# Nanobody recognition of a ribonuclease P protein

The target was the protein component of gammaproteobacterial ribonuclease P, the enzyme that matures the 5′ ends of transfer RNAs. Its binding site combined a hydrophobic strand surface, an adjoining helix and loops rich in basic residues.

Target sequence: MDLGFGRQYRLLTPAHFKRVFDGATCKASGPGILLLARHNDLEHARLGLVIARKSVRHAVDRNRIKRVARESFRHTRAELGNIDIVVLARKGLGELDSAALHTLYGQLWRRLIKAADKHSSRTTGHP

Starting nanobody: QVQLVESGGGLVQPGGSLRLSCAASGFTFKKDWMTWVRQAPGKGPEWIATIITKGLTDYADSTKGRFTISRDNAKNTLYLQMTSLKPEDTALYYCARVTPANWGEIDEDYRGPGTQVTVSS

A model of the two together, with the target as the first chain:
Amino acid sequence: MDLGFGRQYRLLTPAHFKRVFDGATCKASGPGILLLARHNDLEHARLGLVIARKSVRHAVDRNRIKRVARESFRHTRAELGNIDIVVLARKGLGELDSAALHTLYGQLWRRLIKAADKHSSRTTGHP
Amino acid sequence: QVQLVESGGGLVQPGGSLRLSCAASGFTFKKDWMTWVRQAPGKGPEWIATIITKGLTDYADSTKGRFTISRDNAKNTLYLQMTSLKPEDTALYYCARVTPANWGEIDEDYRGPGTQVTVSS
Repeated sequence: MDLGFGRQYRLLTPAHFKRVFDGATCKASGPGILLLARHNDLEHARLGLVIARKSVRHAVDRNRIKRVARESFRHTRAELGNIDIVVLARKGLGELDSAALHTLYGQLWRRLIKAADKHSSRTTGHP
Repeated sequence: QVQLVESGGGLVQPGGSLRLSCAASGFTFKKDWMTWVRQAPGKGPEWIATIITKGLTDYADSTKGRFTISRDNAKNTLYLQMTSLKPEDTALYYCARVTPANWGEIDEDYRGPGTQVTVSS
């Protein structure tokens, strides 16, 4: 049983994050948040979180944002495909409660999936 | 060592257009995220737009649809095309190199001196 968010589903090292920052091909954005994505050579999606103290001052808010992100990612992971995703917070995201965050992440995953499918068709649809 | 120099500002009438340039040196321009920020008199800095890679951009709501950020990696130059200018756009405009760690913030240590844009009759 997959009990959630194991290490294979995480971006763990600075190099993992840098790959996405340097070569992201897809994005989805919303109030106080940006998702960047890049194709990976794995059989599943991975998630990394950059929820800086300067963007979200209170630890309780940062922890809520991270927890909801991981929960939402778990439920959508199979549909995300073979992409590495970084979630970046900006000022304002910490004002959202859990229900609003769940709604926001759901919208962003769907937009990101659509963007990734369009990019993949453009680059890989012509062998 | 890092140097950013803005140009292209000036006096323009409402409804007009300007293209700002930011010449960059002292770093590997094509790999870095670049941003435009403005600061009106008596106000704090306001983020305008960020370019991450040649195809990925993000804009503040206040300027979305009117301003376009772009870059020419061969010339190490960042651009801001501004259209439909309003008096409220009057500000000092400056470019900044940003990192993912400080995304969403303006870091004064990594910005140019700015170019003035004044929108007035």

All structures and outcomes were computed, with no laboratory measurement. Residues are numbered sequentially along each chain, not by an antibody scheme. Each variant was compared with its parent, the best design at that point.

In the starting model, binder Trp33, Ile52 and Pro100 covered target Phe21 and Leu36, while binder Trp103 lay against target Leu34, Leu88 and Arg90. In CDR2, Leu56, Thr57 and Asp58 ran alongside the target segment from Ala24 to Lys27.

## The CDR2 and CDR3 contact surfaces

With L56A and W103F together, predicted binding was greatly weakened relative to the parent. Binder Leu56 had rested on target Ala24 and Thr25, and binder Trp103 on the patch around target Leu88. Both mutations reduced side-chain size and plausibly removed hydrophobic contact, but the variant could not be placed reliably and neither could be blamed alone.

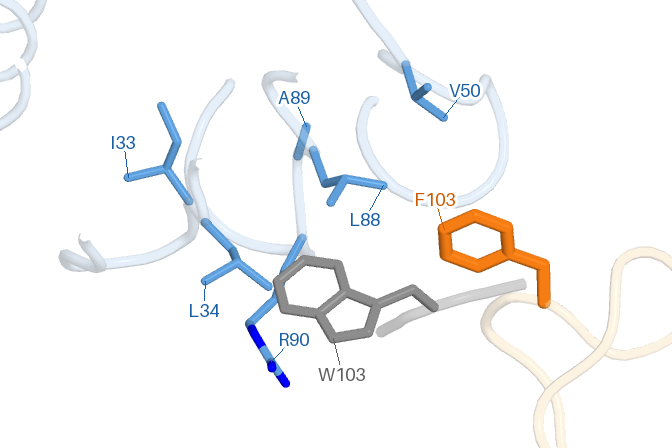
W103F overlaid on the parent's pose near target Leu34, Leu88 and Arg90, with the old side chain gray, the new one orange and target residues blue. The close-ups each come from a single predicted structure, whose polar contacts are dashed; the text goes by what most predictions agree on, which may be fewer bonds.

Given E105D, the nanobody was predicted to bind about as well as before. Glu105 in CDR3 had touched target Lys54, and the shorter aspartate kept that contact while forming a salt bridge. Charge pairs near solvent often contribute little, which may explain the result. The mutation was not retained.

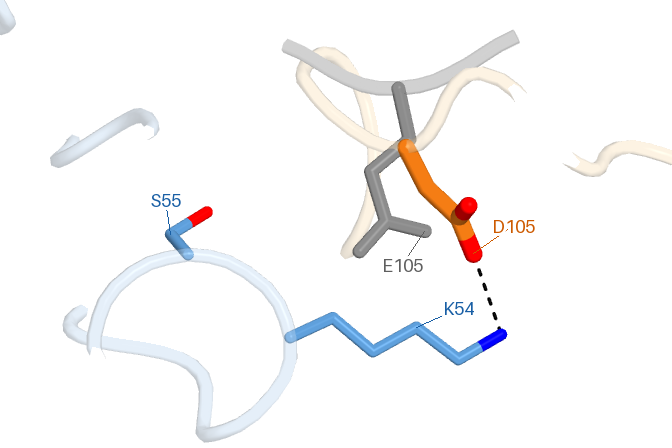
E105D beside target Lys54 and Ser55.

The pair K31H and L56G was expected to weaken binding severely. Lys31 in CDR1 had no persistent target contact, whereas glycine at binder position 56 removed the side chain lying on target Ala24 and Thr25 and could loosen the backbone. No dependable complex emerged. Loss of the leucine was the likelier cause, although it was not isolated.

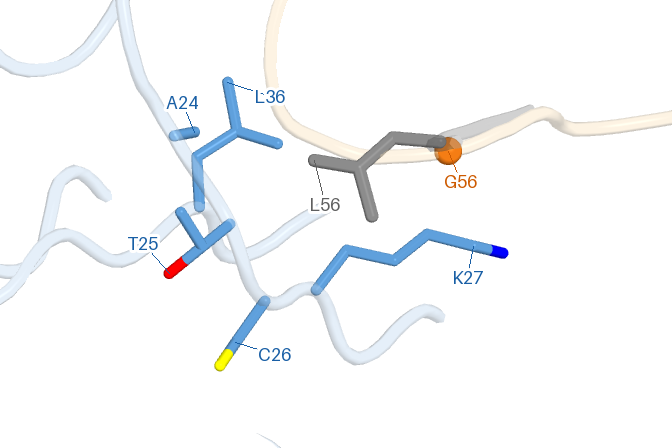
L56G overlaid on the parent's pose, with target Ala24 to Lys27 and Leu36.

## CDR2 and the end of the target helix

For K54T, computed binding was greatly improved relative to the parent. Binder Lys54 had made no stable contact, but threonine settled against target Asp22, Gly23 and Ala24 and hydrogen-bonded to the Ala24 backbone. The neighbouring binder Thr53 also gained a hydrogen bond to the backbone of target Phe21. A short hydroxyl-bearing side chain apparently suited the backbone exposed at the helix end better than a long, flexible one. This variant became the parent.

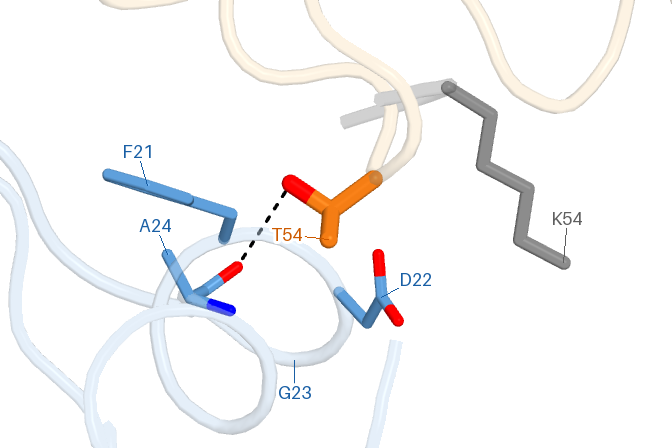
K54T beside target Phe21 to Ala24, with the earlier binder overlaid on the new pose.

A binder carrying T53K was predicted to bind much like its parent. The hydrogen bond to the target Phe21 backbone gave way to packing and a salt bridge with target Asp22, but the lysine also approached the like charge of target Lys18. These gains and costs may have cancelled, and Thr53 was kept.

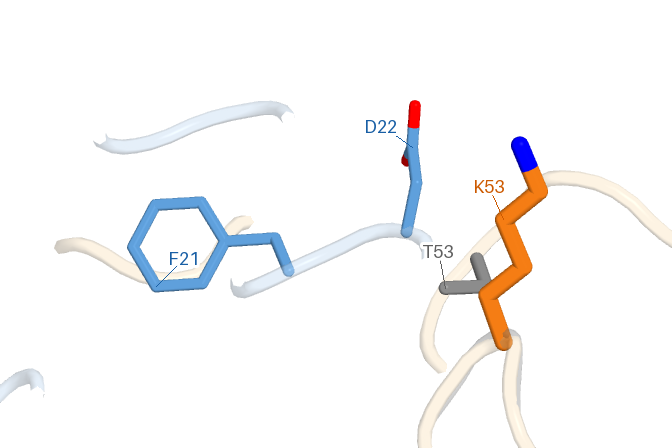
T53K beside target Phe21 and Asp22.

T53H was expected to weaken binding sharply. Whereas binder Thr53 had bonded to the target Phe21 backbone, the histidine variant had no reliable placement. A rigid ring may fit poorly where a small threonine or flexible lysine was accommodated, but there were no contacts to confirm this.

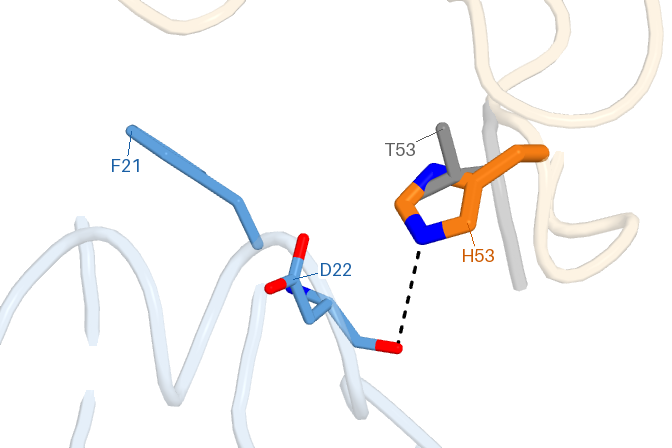
T53H with target Phe21 and Asp22.

With I52L, predicted binding was essentially unchanged. Either isomer packed against target Leu36, although binder Leu56 lost its contact with target Cys26 in the variant. Position 52 seemed to tolerate different branching in an aliphatic side chain of the same size. The parent kept isoleucine.

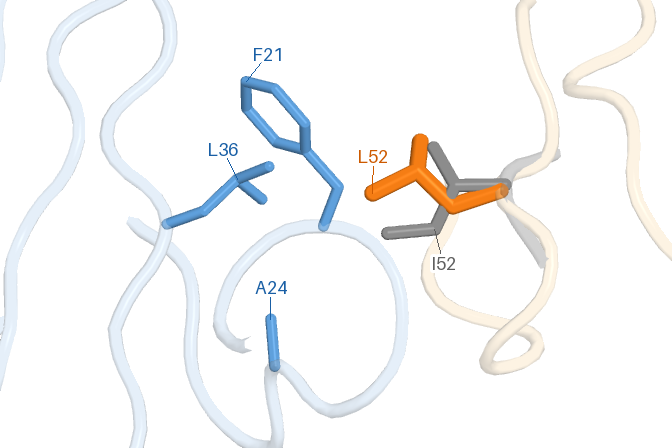
I52L near target Phe21, Ala24 and Leu36.

## CDR3 and the basic loops

Given G104R and E105P, the nanobody was predicted to bind less well. Binder Gly104 had grazed target Arg90, and binder Glu105 target Lys54 and Lys91. The new arginine only brushed target Val50, and the proline met target Ala52. Elsewhere, binder Asp107 gained a salt bridge to target Lys54, binder Asp58 replaced Trp103 against target Leu34, and binder Thr54 left target Asp22. Making CDR3 more positive beside basic loops may have been costly, as may the constraint of proline, but the two were not separated.

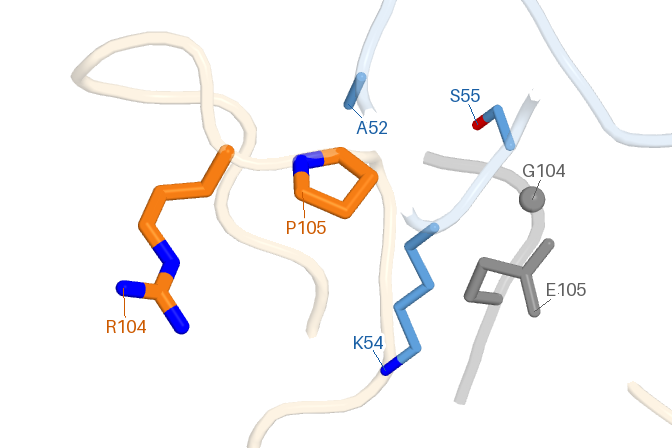
G104R and E105P near target Ala52, Lys54 and Ser55, with the earlier binder overlaid on the new pose.

## CDR2 along the target strand

For L56F, modelled binding was weakened relative to the parent. Binder Leu56 had by now spanned target Ala24 to Lys27, and phenylalanine reached target Leu36 as well. However, binder Thr54 lost its hydrogen bond to target Ala24, and binder Asp58 its salt bridge to target Lys27. The ring probably displaced its neighbours, at a cost that a new salt bridge from binder Asp107 to target Lys54 did not repay.

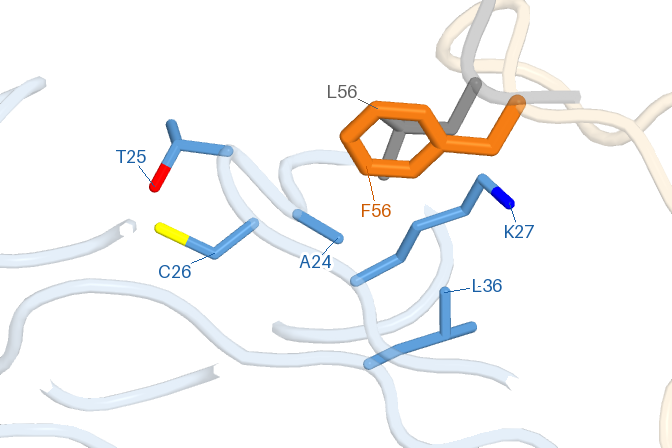
L56F beside target Ala24 to Lys27 and Leu36.

With both L56E and T57K, the nanobody was predicted to bind far worse, and its position on the target became uncertain. Glutamate put a charge where leucine had packed along the strand. Binder Thr57 had formed a backbone hydrogen bond with target Lys27, which a lysine side chain might repel. Either mutation could have been responsible.

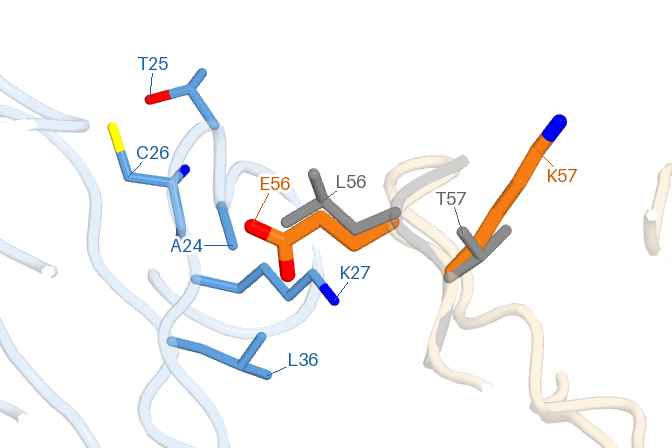
L56E and T57K overlaid on the parent's pose near target Ala24 to Lys27 and Leu36.

L56W was expected to weaken binding greatly. The leucine's fit along target Ala24 to Lys27 gave way to no trustworthy arrangement. Together with the phenylalanine result, this suggested limited room at binder position 56, with the larger ring causing the greater disruption. The K54T variant remained the parent.

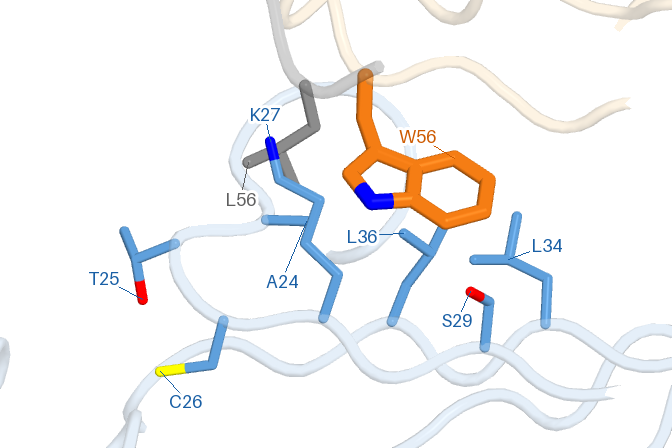
L56W with target Ala24 to Lys27, Ser29, Leu34 and Leu36.

## The surface around target Phe21 and its margins

For A101Y with G104F, predicted binding was improved relative to the parent. Binder Ala101 had made a backbone hydrogen bond to target Ser55, whereas tyrosine packed against target Phe21 and Val50. Phenylalanine, replacing a glycine that scarcely reached target Arg90, lay against target Lys54, Ser55, Arg90 and Lys91. The rings plausibly covered more nonpolar surface, including the aliphatic stems of the basic residues, although their individual contributions were unknown.

Binder Glu105 also gained a salt bridge to target Lys54. Binder Asp58 met target Leu34 but lost its pairing with target Lys27, and binder Thr54 no longer touched target Asp22. Both mutations were carried into the new parent.

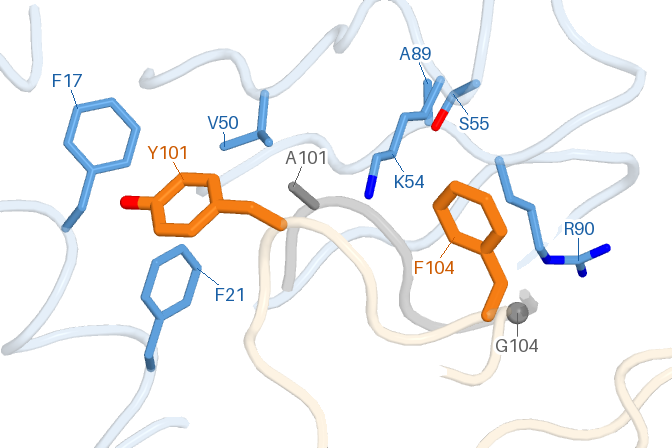
A101Y and G104F among target Phe17, Phe21, Val50, Lys54, Ser55 and Arg90.

Given W33Y and T53K, the binder was predicted to bind much more weakly. Trp33 in CDR1 had bridged target Phe21 and Leu36, whereas tyrosine made only a hydrogen bond to the Phe21 backbone. Binder Lys53 again traded the threonine's hydrogen bond for a salt bridge to target Asp22, close to target Lys18, and binder Phe104 lost contact with target Ser55. The earlier tolerance of T53K cast suspicion on W33Y, without proving it responsible.

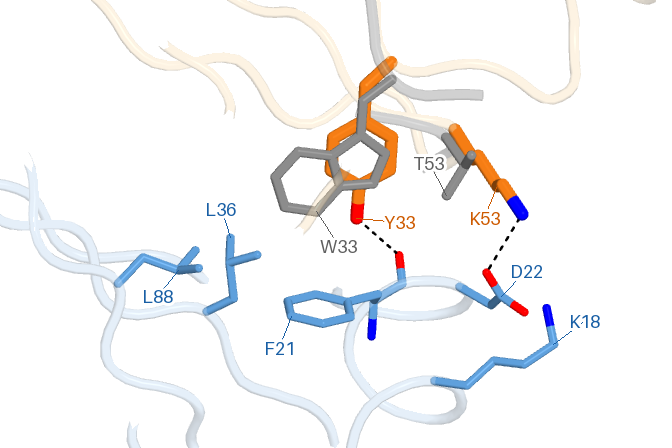
W33Y and T53K near target Lys18, Phe21, Asp22, Leu36 and Leu88.

T53K combined with N102D was expected to cause a large loss of binding. The lysine paired with target Asp22 in place of the bond to the target Phe21 backbone, while binder residue 102 only skimmed target Lys54, as either asparagine or aspartate. These contacts did not explain the loss. N102D may have disturbed CDR3, or T53K may have been less acceptable in this parent.

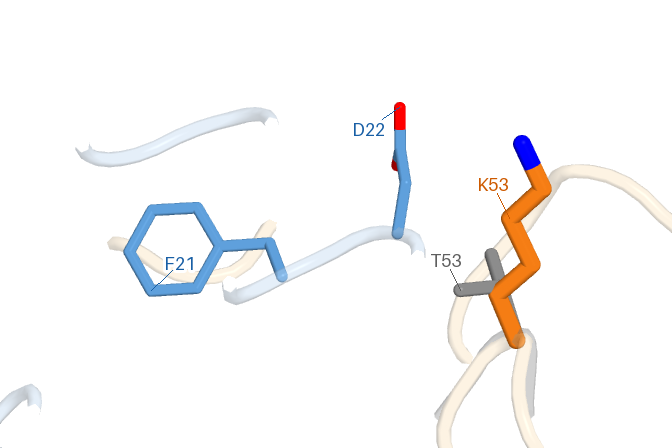
T53K with target Phe21 and Asp22.

With W33Y alone, computed binding was greatly weakened relative to the parent. Tyrosine touched target Phe21 and hydrogen-bonded to its backbone, but lacked the tryptophan's contact with target Leu36. Binder Ile52 also lost target Leu36 and binder Phe104 lost target Ser55, while binder Thr53 gained a bond to the target Asp22 backbone. W33Y was therefore sufficient for a large predicted loss, probably because extra hydrogen bonds could not replace the broad hydrophobic cover of the indole.

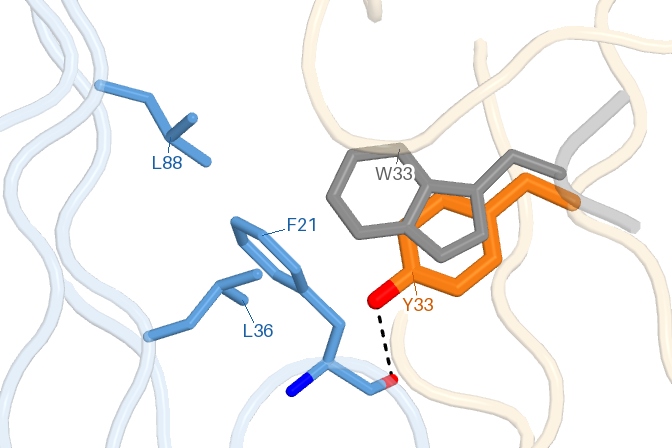
W33Y beside target Phe21, Leu36 and Leu88.

Given E108A, the nanobody was predicted to bind essentially as before. Neither glutamate nor alanine at this CDR3 position engaged the target consistently, so the charge presumably mattered little to the interface. The mutation was not adopted.

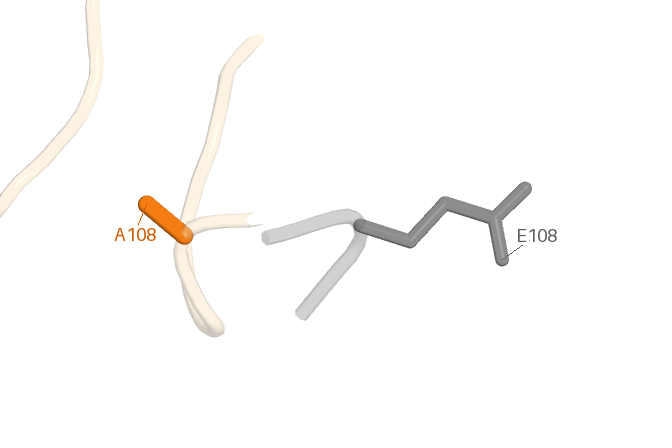
E108A with the earlier binder overlaid on the new pose and no target residue near enough to draw.

## The assembled interface

The best design carried K54T, A101Y and G104F. Its interface was modelled with confidence, and its predicted binding was far better than that of the starting nanobody.

Final sequence: QVQLVESGGGLVQPGGSLRLSCAASGFTFKKDWMTWVRQAPGKGPEWIATIITTGLTDYADSTKGRFTISRDNAKNTLYLQMTSLKPEDTALYYCARVTPYNWFEIDEDYRGPGTQVTVSS

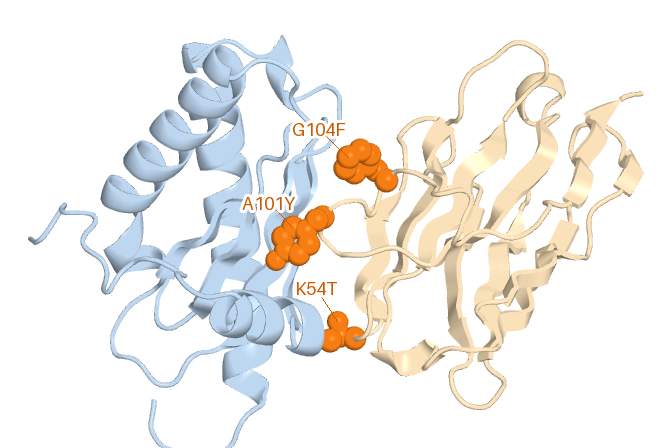
The final complex, with the target pale blue, the binder pale orange and the side chains from K54T, A101Y and G104F as orange spheres.

The predictions favoured broad hydrophobic cover of target Phe21, Leu34, Leu36 and Leu88, supplied by binder Trp33 and Trp103 with Pro100 and either isoleucine or leucine at position 52. Aromatic residues at binder positions 101 and 104, tested only together, extended that cover to target Val50 and the basic loops. Binder Trp47 packed against target Arg90, and the acidic binder residues Asp58 and Glu105 paired with target Arg90 and Lys54, respectively.

In CDR2, the models favoured close fit and hydrogen bonding: threonine at position 54 against the helix end, supported by Thr53, with leucine at 56 and the backbone of Thr57 along the strand. They disfavoured tyrosine at binder position 33, histidine at 53 and aromatic rings at 56. Small or acidic residues at 56, phenylalanine at 103, aspartate at 102 and the Arg104–Pro105 pair also fared poorly, though only in double mutants. Added salt bridges or hydrogen bonds did not reliably improve predicted binding, particularly when existing contacts were lost in exchange.